Designing a nanobody against a helical DUF465 protein

A helical surface offers a binder little in the way of a pocket. Greasy side chains have to be covered where they protrude, while the polar groups between them need partners to replace the water they lose. That was the problem posed by this DUF465 domain-containing protein from Nitrososphaerota. All structures and outcomes here were computed, and none was tested by experiment.

Target sequence: MSEMIIEKLLEKRDLYLNTLKHIEFQLVTEPTDEEIIEIKKTQALTIEELKKIEQEISFLTSKKSS

Starting nanobody: QVQLQESGGGLEQPGGSLRLSCATSGVIFSKYSIGWYRQAPGKQRELVATFIGDRPFYYADFVEGRFTISRDNAKNTVYLQMNGLRPEDTAVYYCHAFPRFGRPSRLFGYWGQGTQVTVSS

Folding the sequences together gives this model.
């Protein structure tokens, strides 16, 4: 049960990590200052989601090991 | 309303070739990065190649010159020509679109449903 939940969290993590890679590509294509602001907002939101996923995985794995 | 539909996957022998197509709607190519990713069972999705705006392709190191990304603006279609196929190329191949600038309506962009490529002897 928790193994399936962790697998789904890892899949979602992979999708957000892909978003961060794409943001890196966008930043090397000479965006305007306004575009950089929007790209950075998306980056911050994506990092926030990754932190939530990491916290949830850590919780599930620590519950298993204690 | 961004929609992506992959096609062209199938079974092939090592050394063979396949051409993947990604039909797009609701995408203005100059405003999106459009590319191909792949995912083998139990592995993470990995970038294969991407078109950034009107500009240069990125290819993963494992492509080793075997694959070519291209597009046909009149048909709203992006292609991946795959030559010299190897068993390790076996995966579901996904088309992915992400706005070049600004926020997507979803943080992970837009994905097609995928097309299976299987390379076996």

Residues are numbered sequentially along each chain, without an antibody numbering scheme, and all changes were in the binder. At the start, its framework and CDR2 lay against the target helix from Asp14 to Thr29, while CDR3 spanned that helix and the next. A script chose the changes, and each step was built on and compared with the current lead.

The first step, P104A with F108L, was predicted to bind better and became the current lead. In CDR3, Leu108 covered target Leu15 and Tyr16 as phenylalanine had, suggesting that this patch did not need an aromatic partner. Ala104 traded proline's packing on target Thr42 for a backbone hydrogen bond. Either change could have supplied the gain.

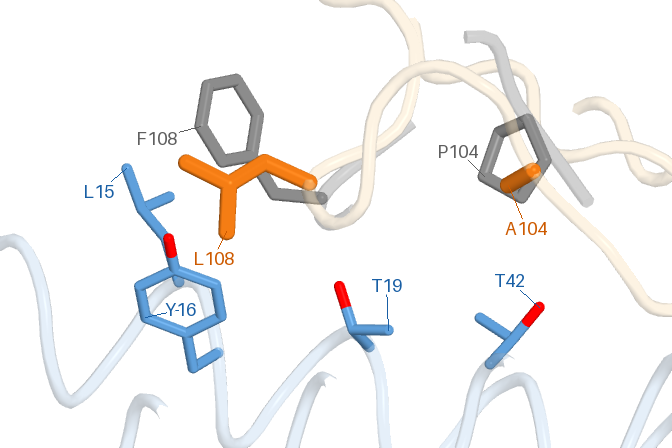
F108L and P104A beside target Leu15, Tyr16 and Thr42, with old side chains gray, new ones orange and target residues blue. The close-ups each come from a single predicted structure, whose polar contacts are dashed; only those that persist from model to model count as bonds in the text.

With F98L, F101H and L108G, predicted binding was reduced. Leu98 still met target Thr19 and His22 but no longer Gln26, and His101 lay on target Glu38 instead of Glu35. Gly108 only grazed the Leu15 and Tyr16 patch, so lost hydrophobic cover was a plausible cost.

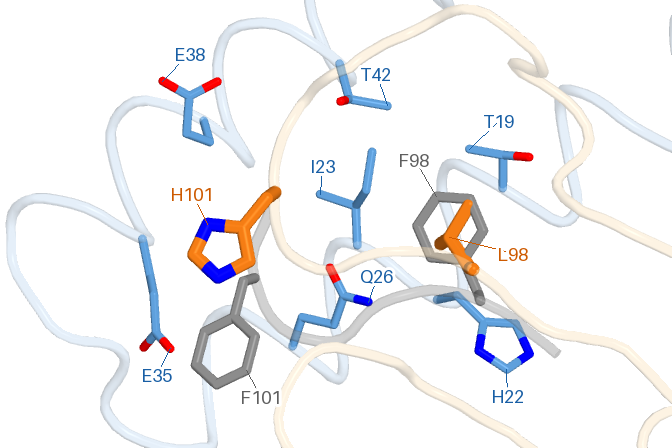
F98L and F101H near target Thr19, His22, Gln26, Glu35 and Glu38.

S33T with F98L was strongly disfavored by the calculation. No reliable complex emerged. Ser33 in CDR1 had only brushed target His22, while Phe98 had covered Thr19, His22 and Gln26. Since the previous Leu98 variant had still docked, that change alone seemed an incomplete explanation.

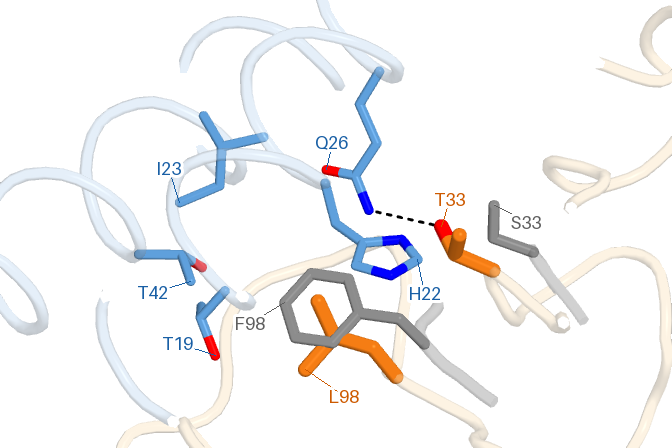
F98L and S33T near target Thr19, His22 and Gln26.

The modelled interface improved with S33Q, P99R and R103N, and all three were carried forward. The longer Gln33 packed on target His22 and hydrogen-bonded to its backbone and to Gln26. Arg99 kept proline's backbone bond to Gln26, and Asn103 removed a positive charge that had sat near target Lys41. New polar pairing and less repulsion could both have helped.

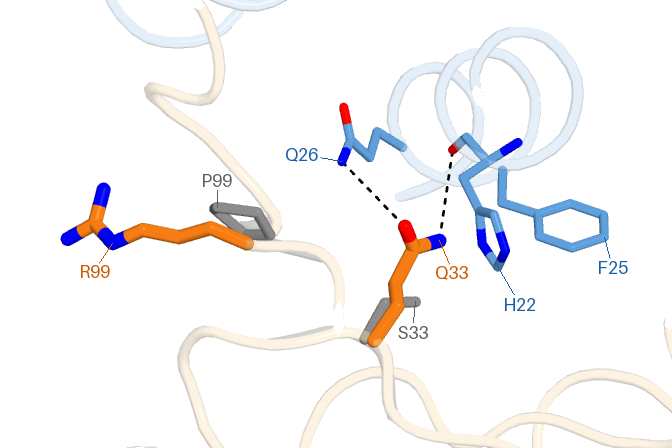
S33Q and P99R beside target His22, Phe25 and Gln26.

F98N, L107M and L108A together were predicted to bind much worse. The model found no convincing placement. In the current lead, these positions covered target Thr19 and His22, Tyr16 and Leu45, and Leu15 and Tyr16 respectively, so a polar residue at 98 and a short one at 108 probably thinned a continuous hydrophobic layer.

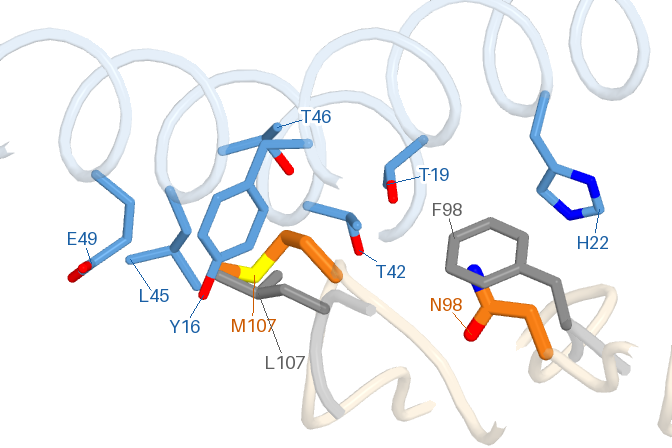
L107M and F98N near target Tyr16, Thr19, His22 and Leu45.

Next came H96Y, R100S and F101V, and predicted binding fell sharply. There was no dependable structure to inspect. His96 had rested on target His22, Arg100 had bonded to Gln26 and Thr29, and Phe101 had covered Pro31, Glu35 and Ile39. Serine and valine may have lacked the reach for those roles.

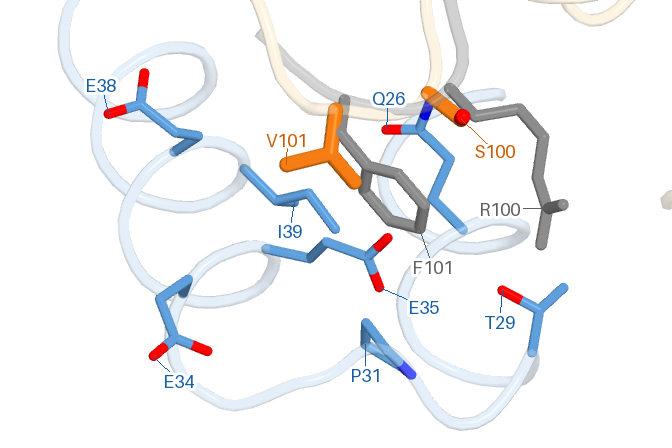
R100S and F101V near target Gln26, Thr29, Pro31, Glu35 and Ile39.

The calculation strongly disfavored Y58R, F98Y and L108R. The binding mode became uncertain. Arginines replaced residues that had packed on target Phe25 and on Leu15 and Tyr16, and burying charge against such nonpolar surfaces is generally costly.

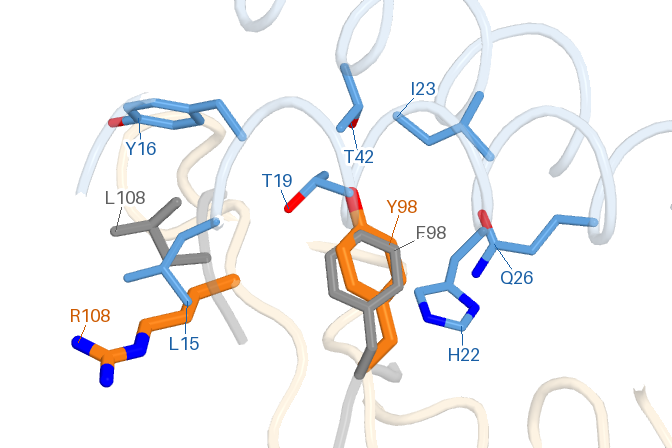
F98Y and L108R near target Leu15, Tyr16, Thr19 and His22.

R99Q, G102R and A104D were also predicted to bind far worse. No trustworthy arrangement was found. Ala104 had by now settled against target Lys41, and Gly102 lay near Glu38, so the new charges looked complementary. That apparent match was not enough in this combination, and the contacts did not reveal why.

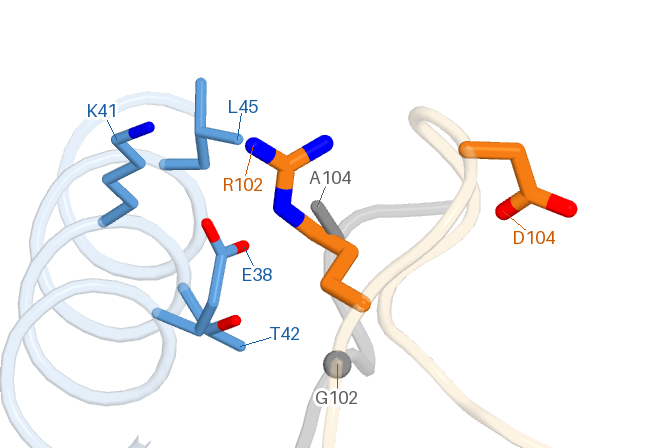
G102R and A104D near target Glu38, Lys41 and Thr42.

Under F57M, G102D and N103E, the modelled interface deteriorated greatly. Met57 in CDR2 gave up phenylalanine's packing on target Phe25 and Val28. Asp102 brought negative charge near target Glu38, Glu103 found no stable partner, and binder Gln33 lost its bonds to the His22 backbone and Gln26.

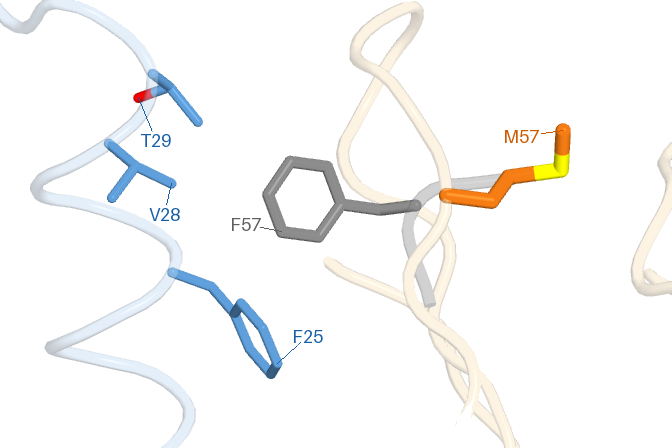
F57M beside target Phe25, Val28 and Thr29.

The step combining P56I, G102K and A104P was favored by the calculation and became the current lead. Ile56 only skimmed target Thr29, and Lys102 lay loosely by Glu38 and Thr42, where its charge may have suited the glutamate. The restored Pro104 packed on Thr42. Binder Phe101 gained packing and a backbone bond with target Gln26, and Gln44 bonded to Asp14, so the benefit may have come from how the binder was seated.

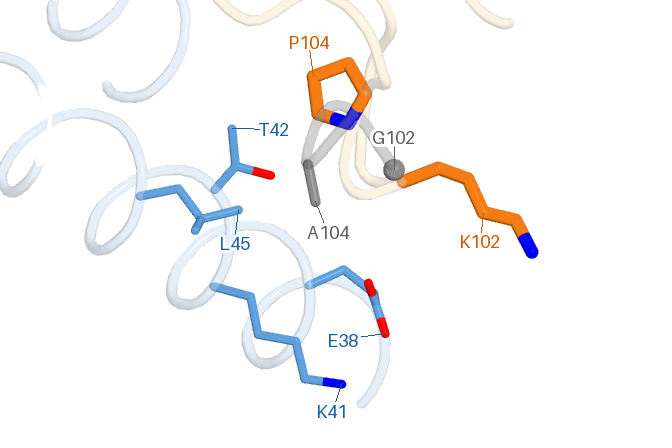
A104P and G102K near target Glu38, Lys41 and Thr42.

I56V with R99P greatly reduced predicted binding. Val56 lost the slight contact with target Thr29, while Pro99 kept the backbone bond to Gln26. Elsewhere, binder Gln33, Arg100 and Phe101 lost bonds to the target's His22 backbone, Thr29 and Gln26 respectively. Proline had served in earlier leads, so any harm from it probably depended on its surroundings.

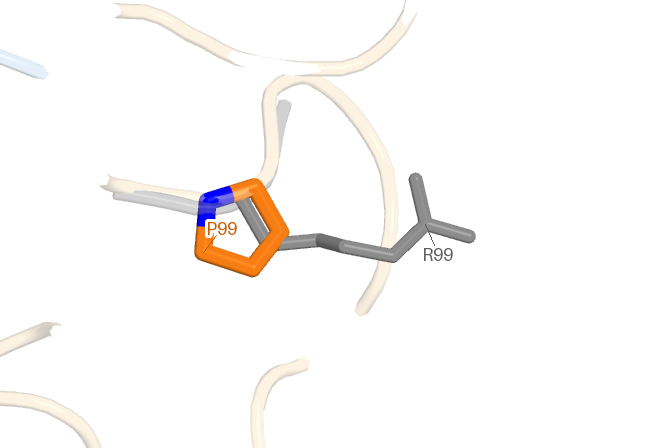
R99P, with no target residue close enough to be drawn.

Y58W, F98Y and R100K were predicted to bind worse. Trp58 kept target Phe25 but lost tyrosine's hydrogen bond and packing with Lys21. Tyr98 stayed on target Thr19 and His22 but left Ile23, and Lys100 packed on Gln26 instead of bonding to Thr29. Each conservative swap preserved only part of the old role.

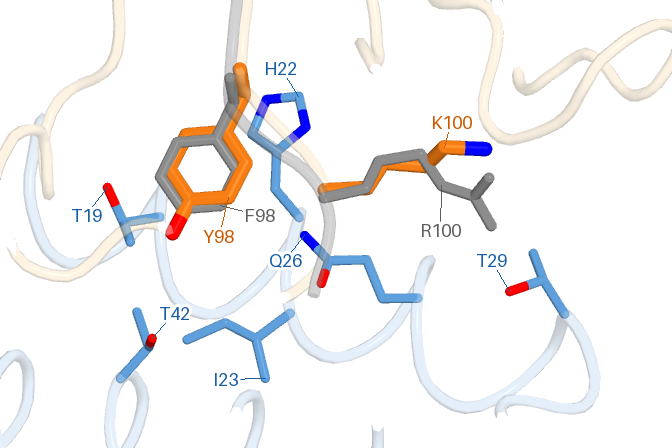
F98Y and R100K near target Thr19, His22, Ile23, Gln26 and Thr29.

G53A, Y58F and H96K were heavily disfavored in the calculation. The complex could not be modelled with confidence. Phe58 lacked the hydroxyl for bonding to target Lys21, and Lys96 put a charge where a ring had packed on His22. Gly53 had made no lasting contact, though it might have mattered for loop shape.

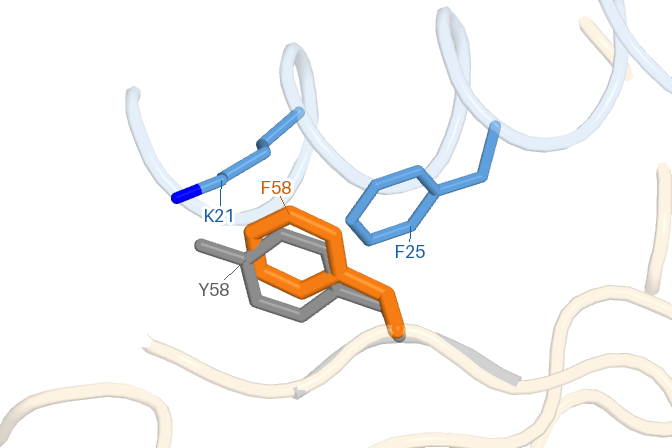
Y58F laid onto the earlier design's pose, beside target Lys21 and Phe25.

After I52F, F101H and N103S, the modelled interface was much poorer. Phe52 lay on target Gln26 and Thr29 rather than Phe25, which binder Leu47 also left. His101 abandoned the target's Gln26, Pro31, Glu35 and Ile39 for glancing contact with Thr42 and Leu45, and Ser103 made no lasting contact. Two packing sites were thus disturbed at once.

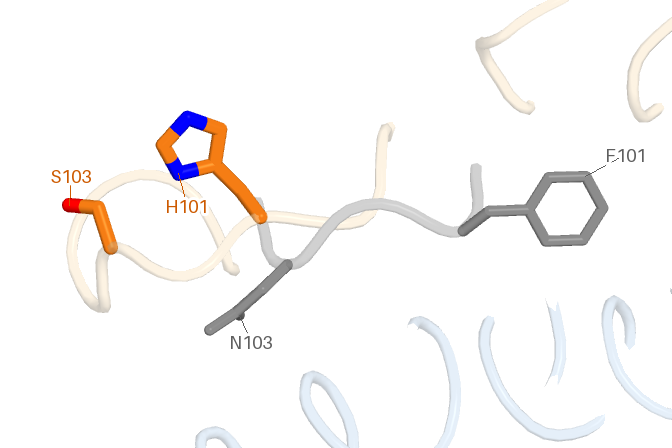
F101H and N103S, with the old binder laid onto the new pose and no target residue close enough to be drawn.

For K102G with N103S, predicted binding dropped steeply. The binder shifted, with Gly102 forming a backbone bond to target Thr42, Ser103 out of steady contact, and Arg100 forming a salt bridge with target Glu35. These gains apparently did not repay the loss of the binder's Gln33 bond to the His22 backbone and its framework contacts with target Asp14 and Asn18.

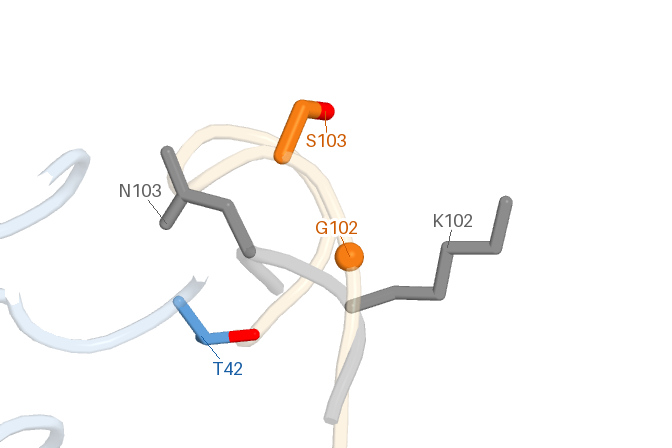
K102G and N103S near target Thr42, with the old binder laid onto the new pose.

F98S, F101K and L107N were predicted to bind far more weakly. No credible docking remained. Three hydrophobic CDR3 residues had become polar or charged, presumably removing cover from target Ile23, Ile39 and Leu45 together.

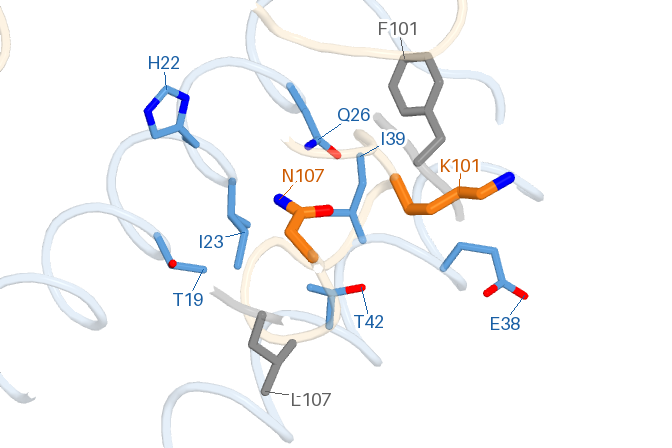
F101K and L107N laid onto the earlier design's pose, near target Gln26, Glu38, Ile39 and Thr42.

The modelled interface deteriorated markedly with I52E and F101W. Glu52 left target Phe25 and merely brushed Thr29. Trp101 retained Glu35 and Ile39 but lost Pro31 and both the packing and backbone bond with Gln26, suggesting that the larger ring could not sit where phenylalanine had.

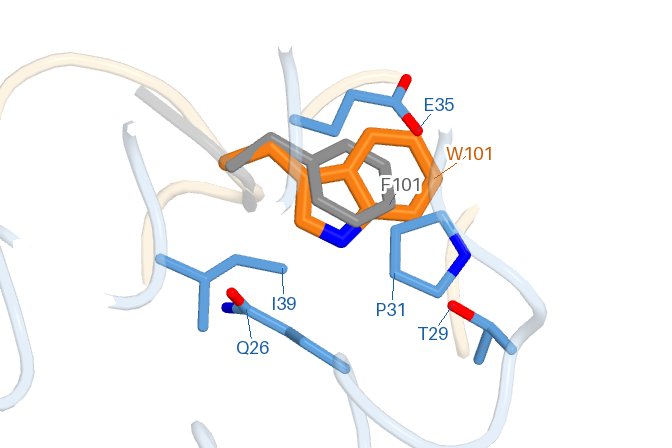
F101W near target Gln26, Pro31, Glu35 and Ile39.

H96Q, R99T and P104H left predicted binding greatly reduced. Gln96 added a hydrogen bond to target His22 and Thr99 kept the backbone bond to Gln26, but His104 lost proline's close fit on Thr42. The binder's Gln33 bond to the His22 backbone, Thr50 packing on Phe25 and Arg100 bond to Thr29 also disappeared, probably outweighing the local gain.

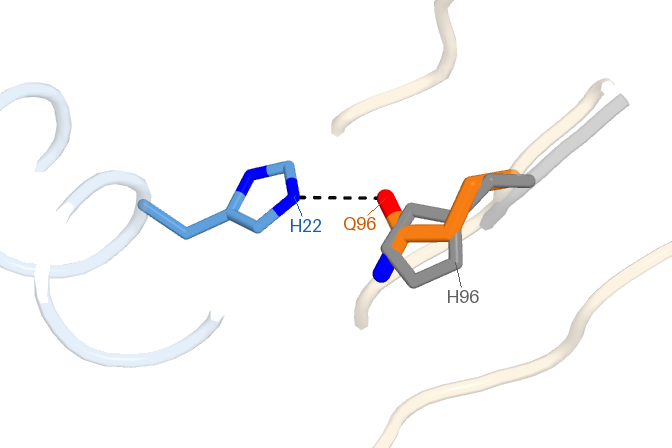
H96Q beside target His22.

G53R with L107T was strongly disfavored by the calculation. The binder had no well-defined position. Threonine would offer target Tyr16 and Leu45 less hydrophobic surface than leucine had, while arginine replaced a flexible CDR2 glycine. The two effects could not be separated.

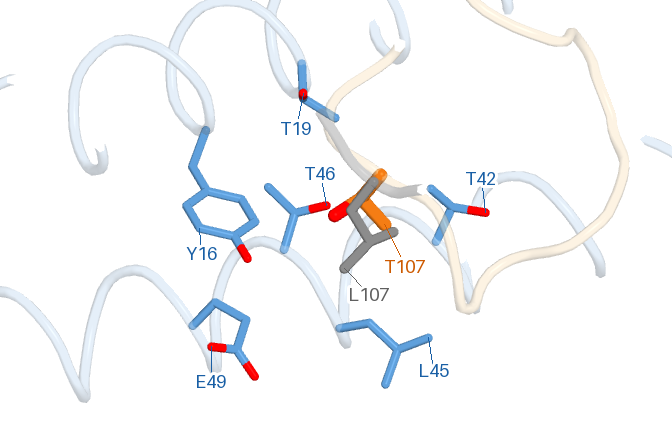
L107T near target Tyr16, Thr19 and Leu45.

The best design overall came from the tenth step and differed from the start by S33Q, P56I, P99R, G102K, R103N and F108L. It was predicted to bind far better than the starting nanobody, although confidence in its interface was only moderate.

Final sequence: QVQLQESGGGLEQPGGSLRLSCATSGVIFSKYQIGWYRQAPGKQRELVATFIGDRIFYYADFVEGRFTISRDNAKNTVYLQMNGLRPEDTAVYYCHAFRRFKNPSRLLGYWGQGTQVTVSS

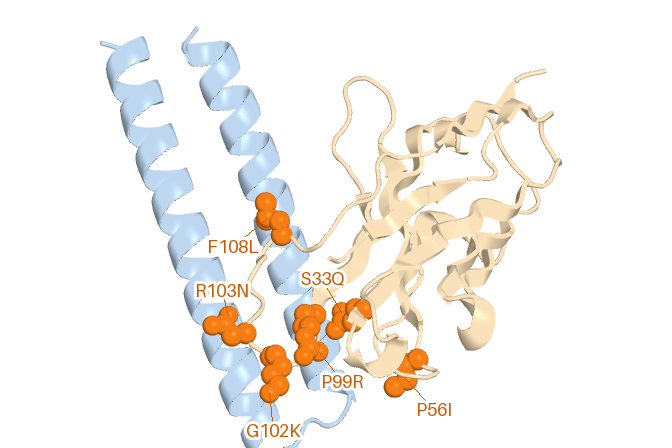
The whole final complex, with the target pale blue, the binder pale orange and side chains that differ from the start as orange spheres.

The predictions favored a hydrophobic layer across both target helices, though changes always came in groups and individual preferences remain inferences. In CDR3, that meant Phe98 on target Thr19, His22 and Ile23, Phe101 on Pro31, Glu35 and Ile39, Leu107 on Tyr16 and Leu45, and Leu108 on Leu15 and Tyr16. A compact residue, proline or alanine, suited binder position 104. Target Phe25 was covered by binder Leu47, Thr50, Ile52 and Tyr58, the last also bonding to target Lys21.

The favored polar contacts centered on target His22 and Gln26. Binder Gln33 was long enough to bond to both, His96 packed on His22, and the backbone at 99 and 101 held Gln26. Binder Arg100 to target Thr29, Tyr37 to His22 and Gln44 to Asp14 completed the network.

The calculations argued against combinations that shrank the hydrophobic anchors or made them polar, replaced Phe98 or Phe101 even with other rings, or put acidic residues into the CDR3 tip near target Glu38. A new hydrogen bond or salt bridge was not enough when existing contacts were lost, and the bond from binder Gln33 to the target His22 backbone was a recurring casualty in designs predicted to bind worse.